# Design review: a nanobody against a Planctomycetota GAF domain protein

The surface this nanobody covers is made of a short helix, a neighbouring strand and a loop glycine just beyond the helix. It belongs to a GAF domain-containing protein from a Planctomycetota bacterium, and it mixes leucine, methionine and alanine with polar and acidic side chains. All structures and binding effects described here are computed, and none is measured.

Target sequence: MSRDALVPSLPDDFREAWSLVVAGSHDRVEEVMSSLLSATGARAVGWWRRIGDELEQLSFRAVADMPQEVQLGFMAATGRVPLSRVDLGCVRAAAELRPVVAREDAGQRGLSGSASWLERFGASQSLALPIVRSGNVIGVVAIATADTFDERSPIWTTLAAIVAELSSE

Starting nanobody: QVQLQESGGGLVQPGGSLRLSCAASGSISGILLIGWYRQVPGKERELVATIFSNGRTYFADSARGRFTISRGNAKNTVYLQMNNLKPEDTAVYYCWSLEDADIDNNTWGQGTQVTVSS

Predicted complex (target, then binder):
Amino acid sequence: MSRDALVPSLPDDFREAWSLVVAGSHDRVEEVMSSLLSATGARAVGWWRRIGDELEQLSFRAVADMPQEVQLGFMAATGRVPLSRVDLGCVRAAAELRPVVAREDAGQRGLSGSASWLERFGASQSLALPIVRSGNVIGVVAIATADTFDERSPIWTTLAAIVAELSSE
Amino acid sequence: QVQLQESGGGLVQPGGSLRLSCAASGSISGILLIGWYRQVPGKERELVATIFSNGRTYFADSARGRFTISRGNAKNTVYLQMNNLKPEDTAVYYCWSLEDADIDNNTWGQGTQVTVSS
Repeated sequence: MSRDALVPSLPDDFREAWSLVVAGSHDRVEEVMSSLLSATGARAVGWWRRIGDELEQLSFRAVADMPQEVQLGFMAATGRVPLSRVDLGCVRAAAELRPVVAREDAGQRGLSGSASWLERFGASQSLALPIVRSGNVIGVVAIATADTFDERSPIWTTLAAIVAELSSE
Repeated sequence: QVQLQESGGGLVQPGGSLRLSCAASGSISGILLIGWYRQVPGKERELVATIFSNGRTYFADSARGRFTISRGNAKNTVYLQMNNLKPEDTAVYYCWSLEDADIDNNTWGQGTQVTVSS
């Protein structure tokens, strides 16, 4: 794994959590998501798995000062979401098998759902990365941050390392 | 419009149990979640538990392990089972529903008093 990641052990921790999810246990999901939130300083982090033509939310965690109605609203809106909802960055990443970045102009780029949620999160950027095995999306990990960043940032590197580990058989 | 009617509050000894009910009526097909908040006088409301339309549940730390939340057979009633009650659980408990993630479309019940005292 890359030495540039913020928490080098986190990809292995996510793999263990995923193995438990496959076995029917969510015991470690909130732990690893809390670690991701804390390590990156993000406003919010989310993890979805694919079930059929939908993404099912495994976890969404936000900073302590996130208004509760915003947190519960997003959890409800993306608890189970069709892959046709490509106005959301997490869904678009899964549907198009690529990283999706949303910023202030997201609504002008066909990401109107992401634009609305970024504003409510108090975030300026989100990044969603698809988890892909054998050409098939199996999930998405996403992060929303107060500041913008690019692919050289340790935040990006950390998320990419997690997704690379989850994508490996 | 959604209407929520709570029931099941009352006085109970420490270590005891209560089951709160929230009956939803009206335009209930659009409900995204139903949940419970509680409020101690002089403090802000705090989340206790929620159940989402997809069946997922969410609990505040103070409730996890002691409380459970479920839907009735008709799916228009939500139950909060509270076990091993403690004096700090004393509060007015409010049922709450969210009908639109855009925040402006939610509904609160009238509240039901839970008192835990020796």

On the target, the helical part of the site spans Gln68 to Ala77, the strand spans Glu56 to Phe60, and the loop residue is Gly79. Both chains are numbered sequentially, so nanobody positions follow no antibody numbering scheme. Each mutant is made from the best design so far, called the parent, and is compared with it.

## L32Y/A101M

Binder Leu32 in CDR1 becomes an aromatic tyrosine, and Ala101 in CDR3 becomes a longer methionine. The starting design has no reliable placement on the target, so neither old residue has contacts to describe.

The predicted grip of the L32Y/A101M mutant loosens. It cannot be placed reliably either. Both mutations add bulk, but the cost could come from either one, and both are dropped.

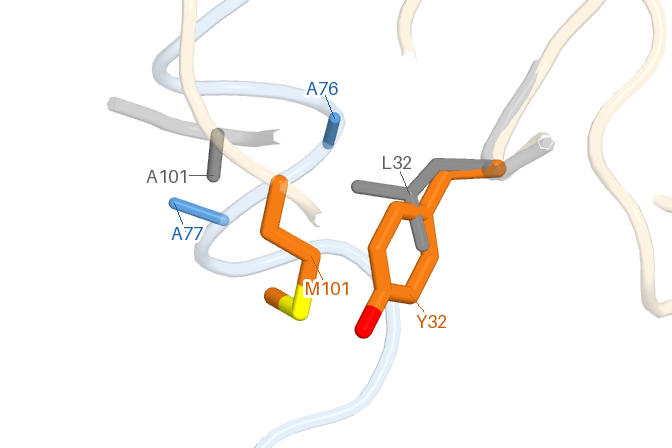
L32Y/A101M near target Ala76 and Ala77, with the old binder laid onto the new pose, old side chains in gray, new ones in orange and target residues in blue. These views use one predicted model apiece and draw its polar contacts as dashes; the description keeps to bonds found in a majority of the models.

## W96V

Binder Trp96, at the base of CDR3, trades its broad indole ring for a small, branched valine. Its partners on the target, if any, are undefined in this parent.

The predicted outcome is a loss of affinity. The binding geometry stays uncertain, so it is only a guess that the ring offers useful packing surface or supports the loop. Trp96 stays.

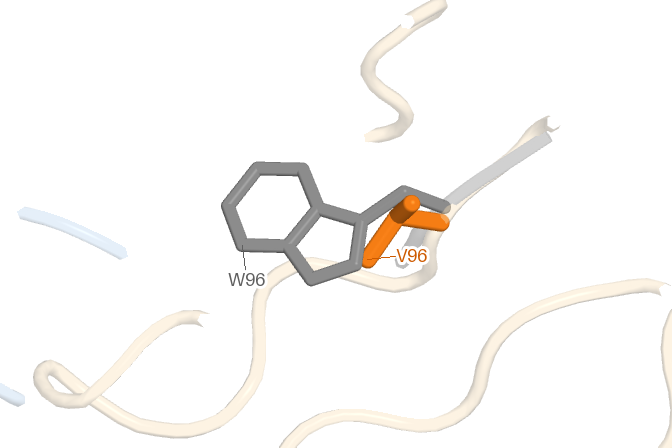
W96V with the old binder laid onto the new pose and no target residue near enough to draw.

## Y58E

In the binder's CDR2, Tyr58 gives way to a negatively charged glutamate. No target contacts can be assigned to the tyrosine.

In modelled binding, the Y58E mutant is about unchanged. It still lacks a dependable pose, and no contacts explain why such different side chains fare alike. The parent keeps Tyr58.

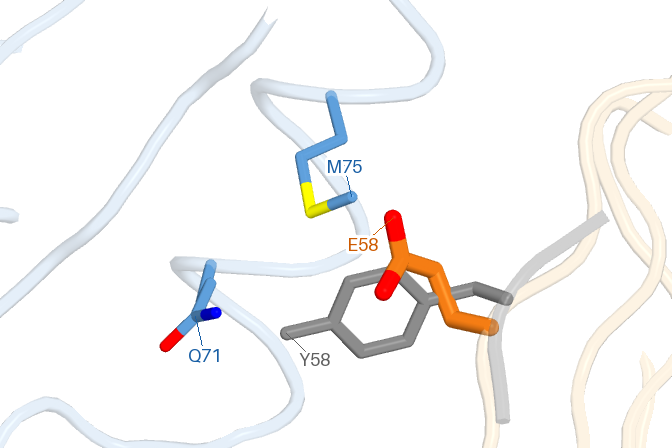
Y58E beside target Gln71 and Met75.

## L33I

Binder Leu33 in CDR1, whose contacts are likewise unresolved, becomes isoleucine. Size and hydrophobicity are preserved, while the branch moves closer to the backbone.

L33I gives a worse predicted binder. Without a trustworthy complex the cause is open, though the position may be sensitive to side-chain shape. The mutation is not kept.

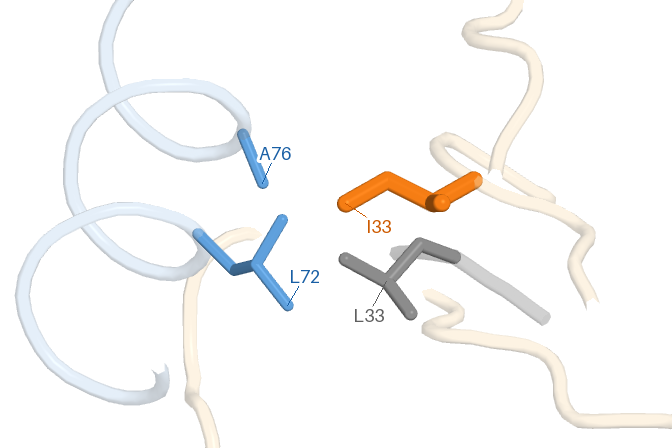
L33I beside target Leu72 and Ala76.

## L32I

The same exchange is made one position earlier, at binder Leu32, which has no established target partner.

The mutant's hold on the target is predicted to weaken, and its placement remains unsettled. This mutation stands alone, so it suggests a preference for leucine over isoleucine here, although no contact accounts for it. The starting design remains the parent.

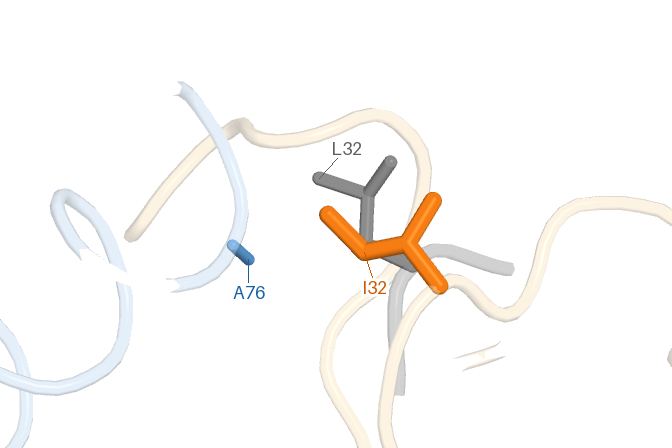
L32I beside target Ala76.

## Y58M/N106R

Binder Tyr58 in CDR2 becomes a flexible, nonpolar methionine, and Asn106 in CDR3 becomes a positively charged arginine. What the old residues touch cannot be read from the parent.

For Y58M/N106R, the prediction is a gain of affinity. The nanobody now takes a well-defined position, with Met58 resting against Gln68, Gln71 and Leu72 of the target helix and Arg106 forming a salt bridge with target Glu69. Adaptable packing and a complementary charge plausibly anchor two binder loops on the same helix. Neither mutation is tested alone, so the credit belongs to the pair, which is carried forward.

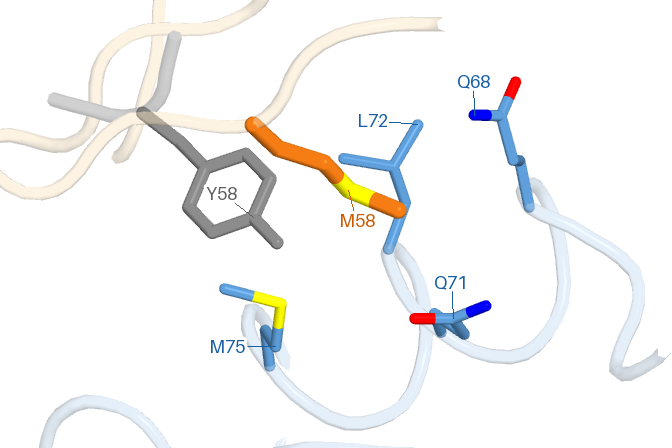
Y58M among target Gln68, Gln71, Leu72 and Met75.

## L33R

In the new parent, binder Leu33 only grazes target Leu72 and Ala76. This mutant puts arginine there.

Predicted binding is severely impaired, and the complex loses its defined pose. A long, charged side chain probably fits poorly beside these nonpolar residues, which offer nothing to compensate for burying a charge. The parent stands.

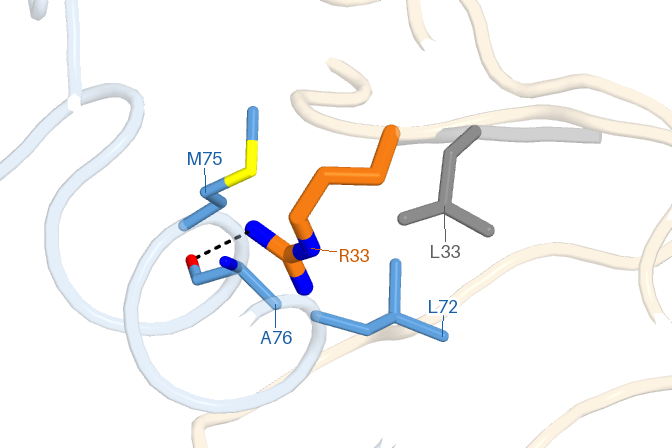
L33R near target Leu72, Met75 and Ala76.

## R56M

Binder Arg56 in CDR2 lies along Gln57, Leu58 and Ser59 of the target strand and makes a hydrogen bond to Gln57. Methionine keeps much of its reach and removes the charge.

R56M makes a better predicted binder. Met56 gives up that hydrogen bond but still lies against Gln57 and Ser59, and it reaches Met75 on the target helix. Nearby, binder Asn54 gains a hydrogen bond to the backbone of target Gln57. The space between strand and helix seems to suit a nonpolar chain, with Asn54 perhaps making up for the lost polar contact. R56M joins the parent.

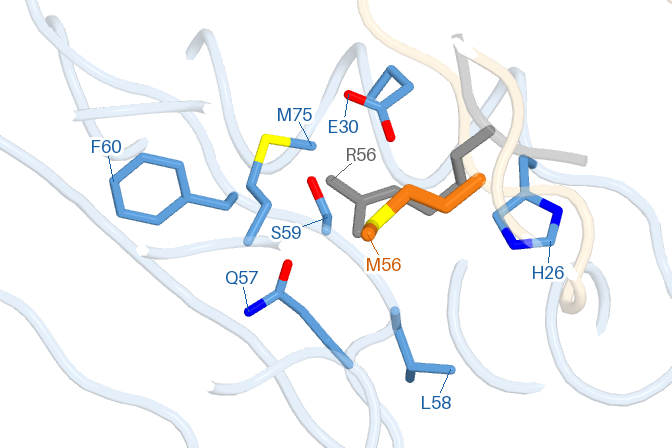
R56M with target residues including Gln57, Leu58, Ser59, Phe60 and Met75.

## D100E

Binder Asp100 in CDR3 has no persistent contact with the target. Glutamate retains its charge and adds one methylene group.

The computed grip of the D100E mutant tightens. Glu100 makes no lasting contact either, but binder Ile103 now packs against target Glu69, and binder Asn54 gains a hydrogen bond to the backbone of target Gly79. The benefit appears indirect, possibly through a change in how CDR3 sits. D100E is carried forward.

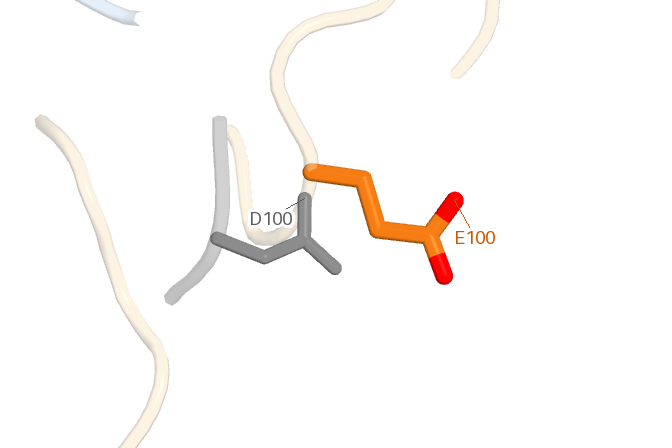
D100E, with no target residue close enough to be shown.

## L33T

Binder Leu33, which in this parent just brushes target Ala76, becomes a smaller and more polar threonine.

The expected result is higher affinity. Thr33 has no steady partner on the target. Elsewhere, binder Ile103 adds a contact with target Gly73, while binder Thr50 loses its contact with target Leu72.

Less bulk at position 33 may let CDR3 settle closer to the helix. That reading fits the setback with arginine, and the result with isoleucine, although from an earlier parent, suggests that branching near the backbone is not enough. This mutant becomes the parent.

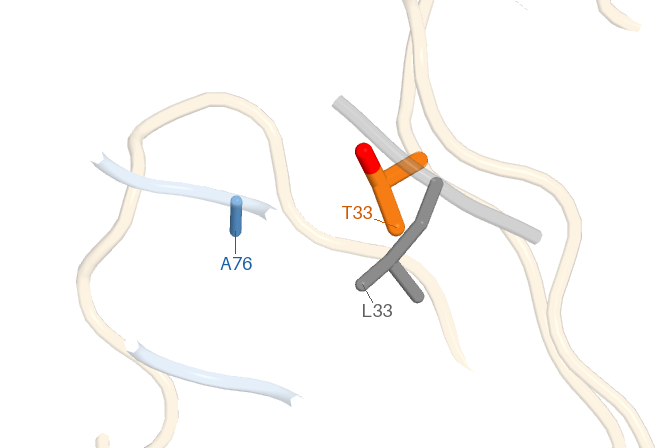
L33T near target Ala76.

## F52H

Binder Phe52 in CDR2 sits on a hydrophobic patch formed by target Leu72, Met75 and Ala76. Histidine offers a smaller, polar ring.

Binding is modelled as greatly impaired. His52 keeps only the Met75 contact. Binder Asn54 loses its hydrogen bond and packing with target Gly79 and meets target Glu56 instead. Binder Met58 picks up target Met75, and binder Arg64 comes near the like charge of target Arg61. The polar ring probably covers the patch poorly, and the interface seems to shift as a result. Phe52 is retained.

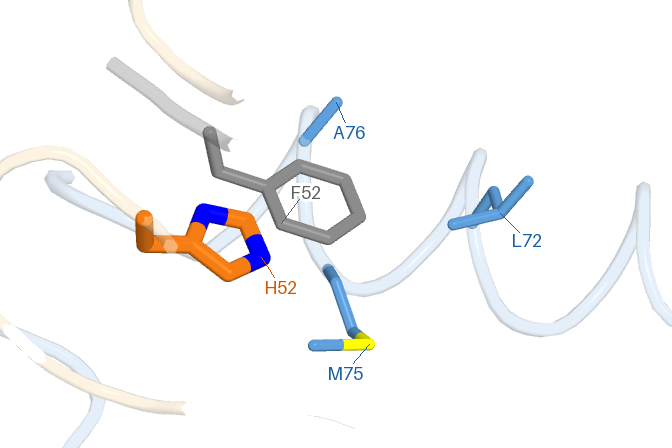
F52H beside target Leu72, Met75 and Ala76.

## L98N/I103P

In the binder's CDR3, Leu98 becomes asparagine and Ile103 becomes proline. Leu98 makes only glancing contact with target Ala76, whereas Ile103 nestles against target Glu69, Leu72 and Gly73.

L98N/I103P is predicted to be a far worse binder, and it can no longer be placed with confidence. Proline restricts the backbone and asparagine removes hydrophobic surface, so either could disrupt the loop's fit. Their effects cannot be separated, and neither is kept.

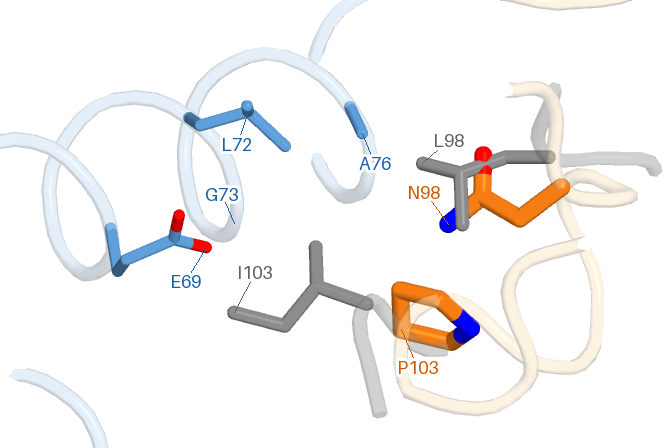
L98N/I103P laid onto the earlier design's pose, near target Glu69, Leu72, Gly73 and Ala76.

## I103G

Here binder Ile103 alone changes, to glycine, removing the side chain that meets target Glu69, Leu72 and Gly73.

The modelled grip loosens. Gly103 makes no stable contact with the target. Because target Gly73 has no side chain, it likely leaves a shallow hollow that isoleucine can fill and glycine cannot. Extra loop flexibility may add to the cost. Ile103 stays.

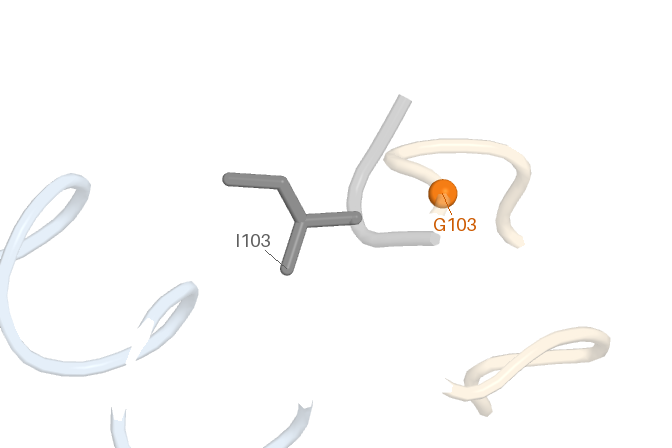
I103G with the old binder laid onto the new pose and no target residue within drawing distance.

## F52I

Binder Phe52, on target Leu72, Met75 and Ala76, is replaced by isoleucine, which is hydrophobic but has no ring.

The calculation for F52I gives a loss of affinity. Ile52 reaches only Met75. Binder Thr50 regains target Leu72, while binder Ile103 loses target Glu69. Hydrophobicity alone appears insufficient: like histidine, isoleucine fails to span the patch, though its nonpolar character may explain the milder penalty. The parent is unchanged.

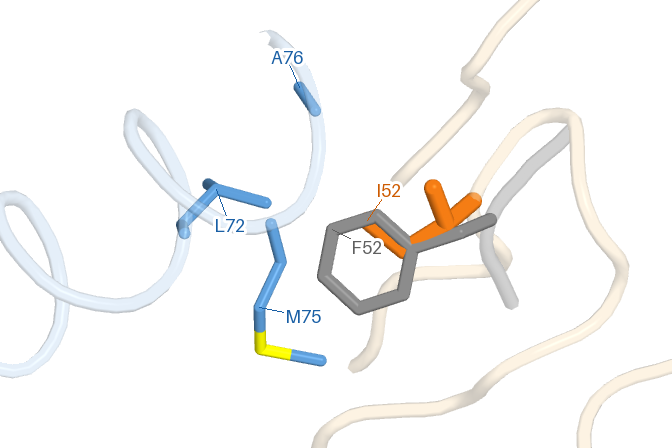
F52I beside target Leu72, Met75 and Ala76.

## F52L/L98D

Leucine replaces binder Phe52 over target Leu72, Met75 and Ala76, and aspartate replaces binder Leu98, which lightly touches Ala76.

Predicted binding is sharply impaired, and no reliable pose remains. Loss of the phenyl ring would fit the other results at position 52, and a charge beside target Ala76 could also hurt. Position 98 is never mutated alone, so its share is unknown. Both mutations are dropped.

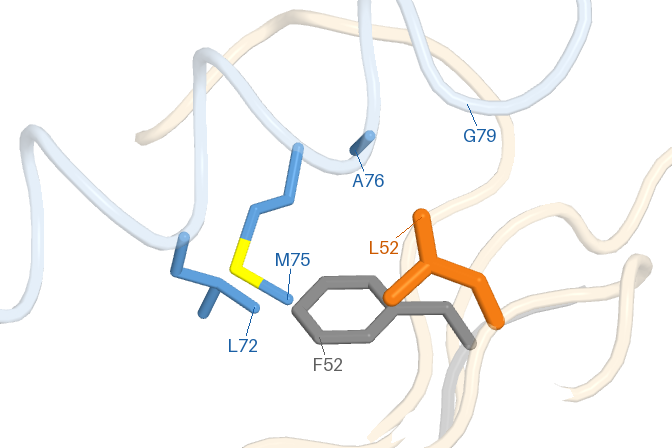
F52L near target Leu72, Met75, Ala76 and Gly79.

## The final design: L33T/R56M/Y58M/D100E/N106R

The best design overall is the parent established by L33T. It is predicted to bind far better than the starting nanobody, and its interface is modelled with confidence.

Final sequence: QVQLQESGGGLVQPGGSLRLSCAASGSISGILTIGWYRQVPGKERELVATIFSNGMTMFADSARGRFTISRGNAKNTVYLQMNNLKPEDTAVYYCWSLEEADIDNRTWGQGTQVTVSS

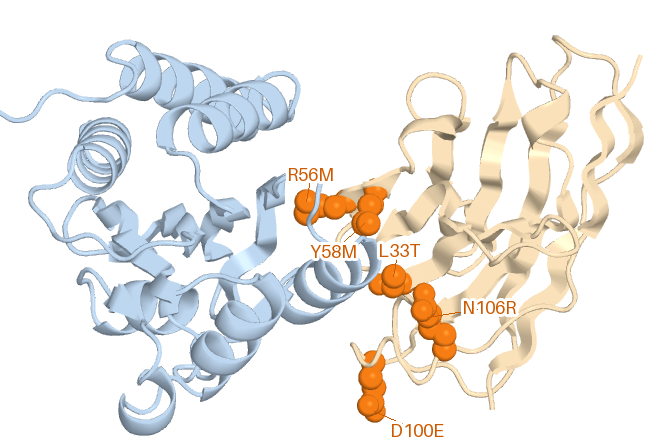
The whole final complex, with the target in pale blue, the binder in pale orange and the side chains that differ from the start as orange spheres.

## What this target wants from a binder

The predictions favor hydrophobic coverage of the target helix, centred on Leu72. Binder Phe52 spans target Leu72, Met75 and Ala76, and binder Ile103 covers target Glu69, Leu72 and Gly73. Single mutations support both a phenyl ring at 52 and a substantial nonpolar side chain at 103. Binder Trp96 also meets target Leu72 in the final complex, which may explain why valine serves less well there.

Around that core, the models favor flexible, nonpolar chains. Binder Met56 links target Gln57, Leu58 and Ser59 to Met75, and binder Met58 lies on target Gln68, Gln71 and Leu72. At the ends of the helix, binder Leu47 rests on target Gln68 and binder Ala101 on target Ala76 and Ala77.

Polar contacts complete the predicted interface. Target Glu69 takes a salt bridge from binder Arg106 and a hydrogen bond from binder Tyr37, while binder Asn54 bonds to the backbone of target Gly79. The support for Met58 and Arg106 is joint, and positions 37, 47 and 54 are untested.

Away from direct contact, the predictions favor a small threonine at binder position 33 and glutamate over aspartate at 100. They argue against a long, charged residue at 33, a smaller or more polar one at 52, and stripping side-chain bulk from 96 or 103. Leucine remains the safer choice at 32 and, on weaker evidence, at 98.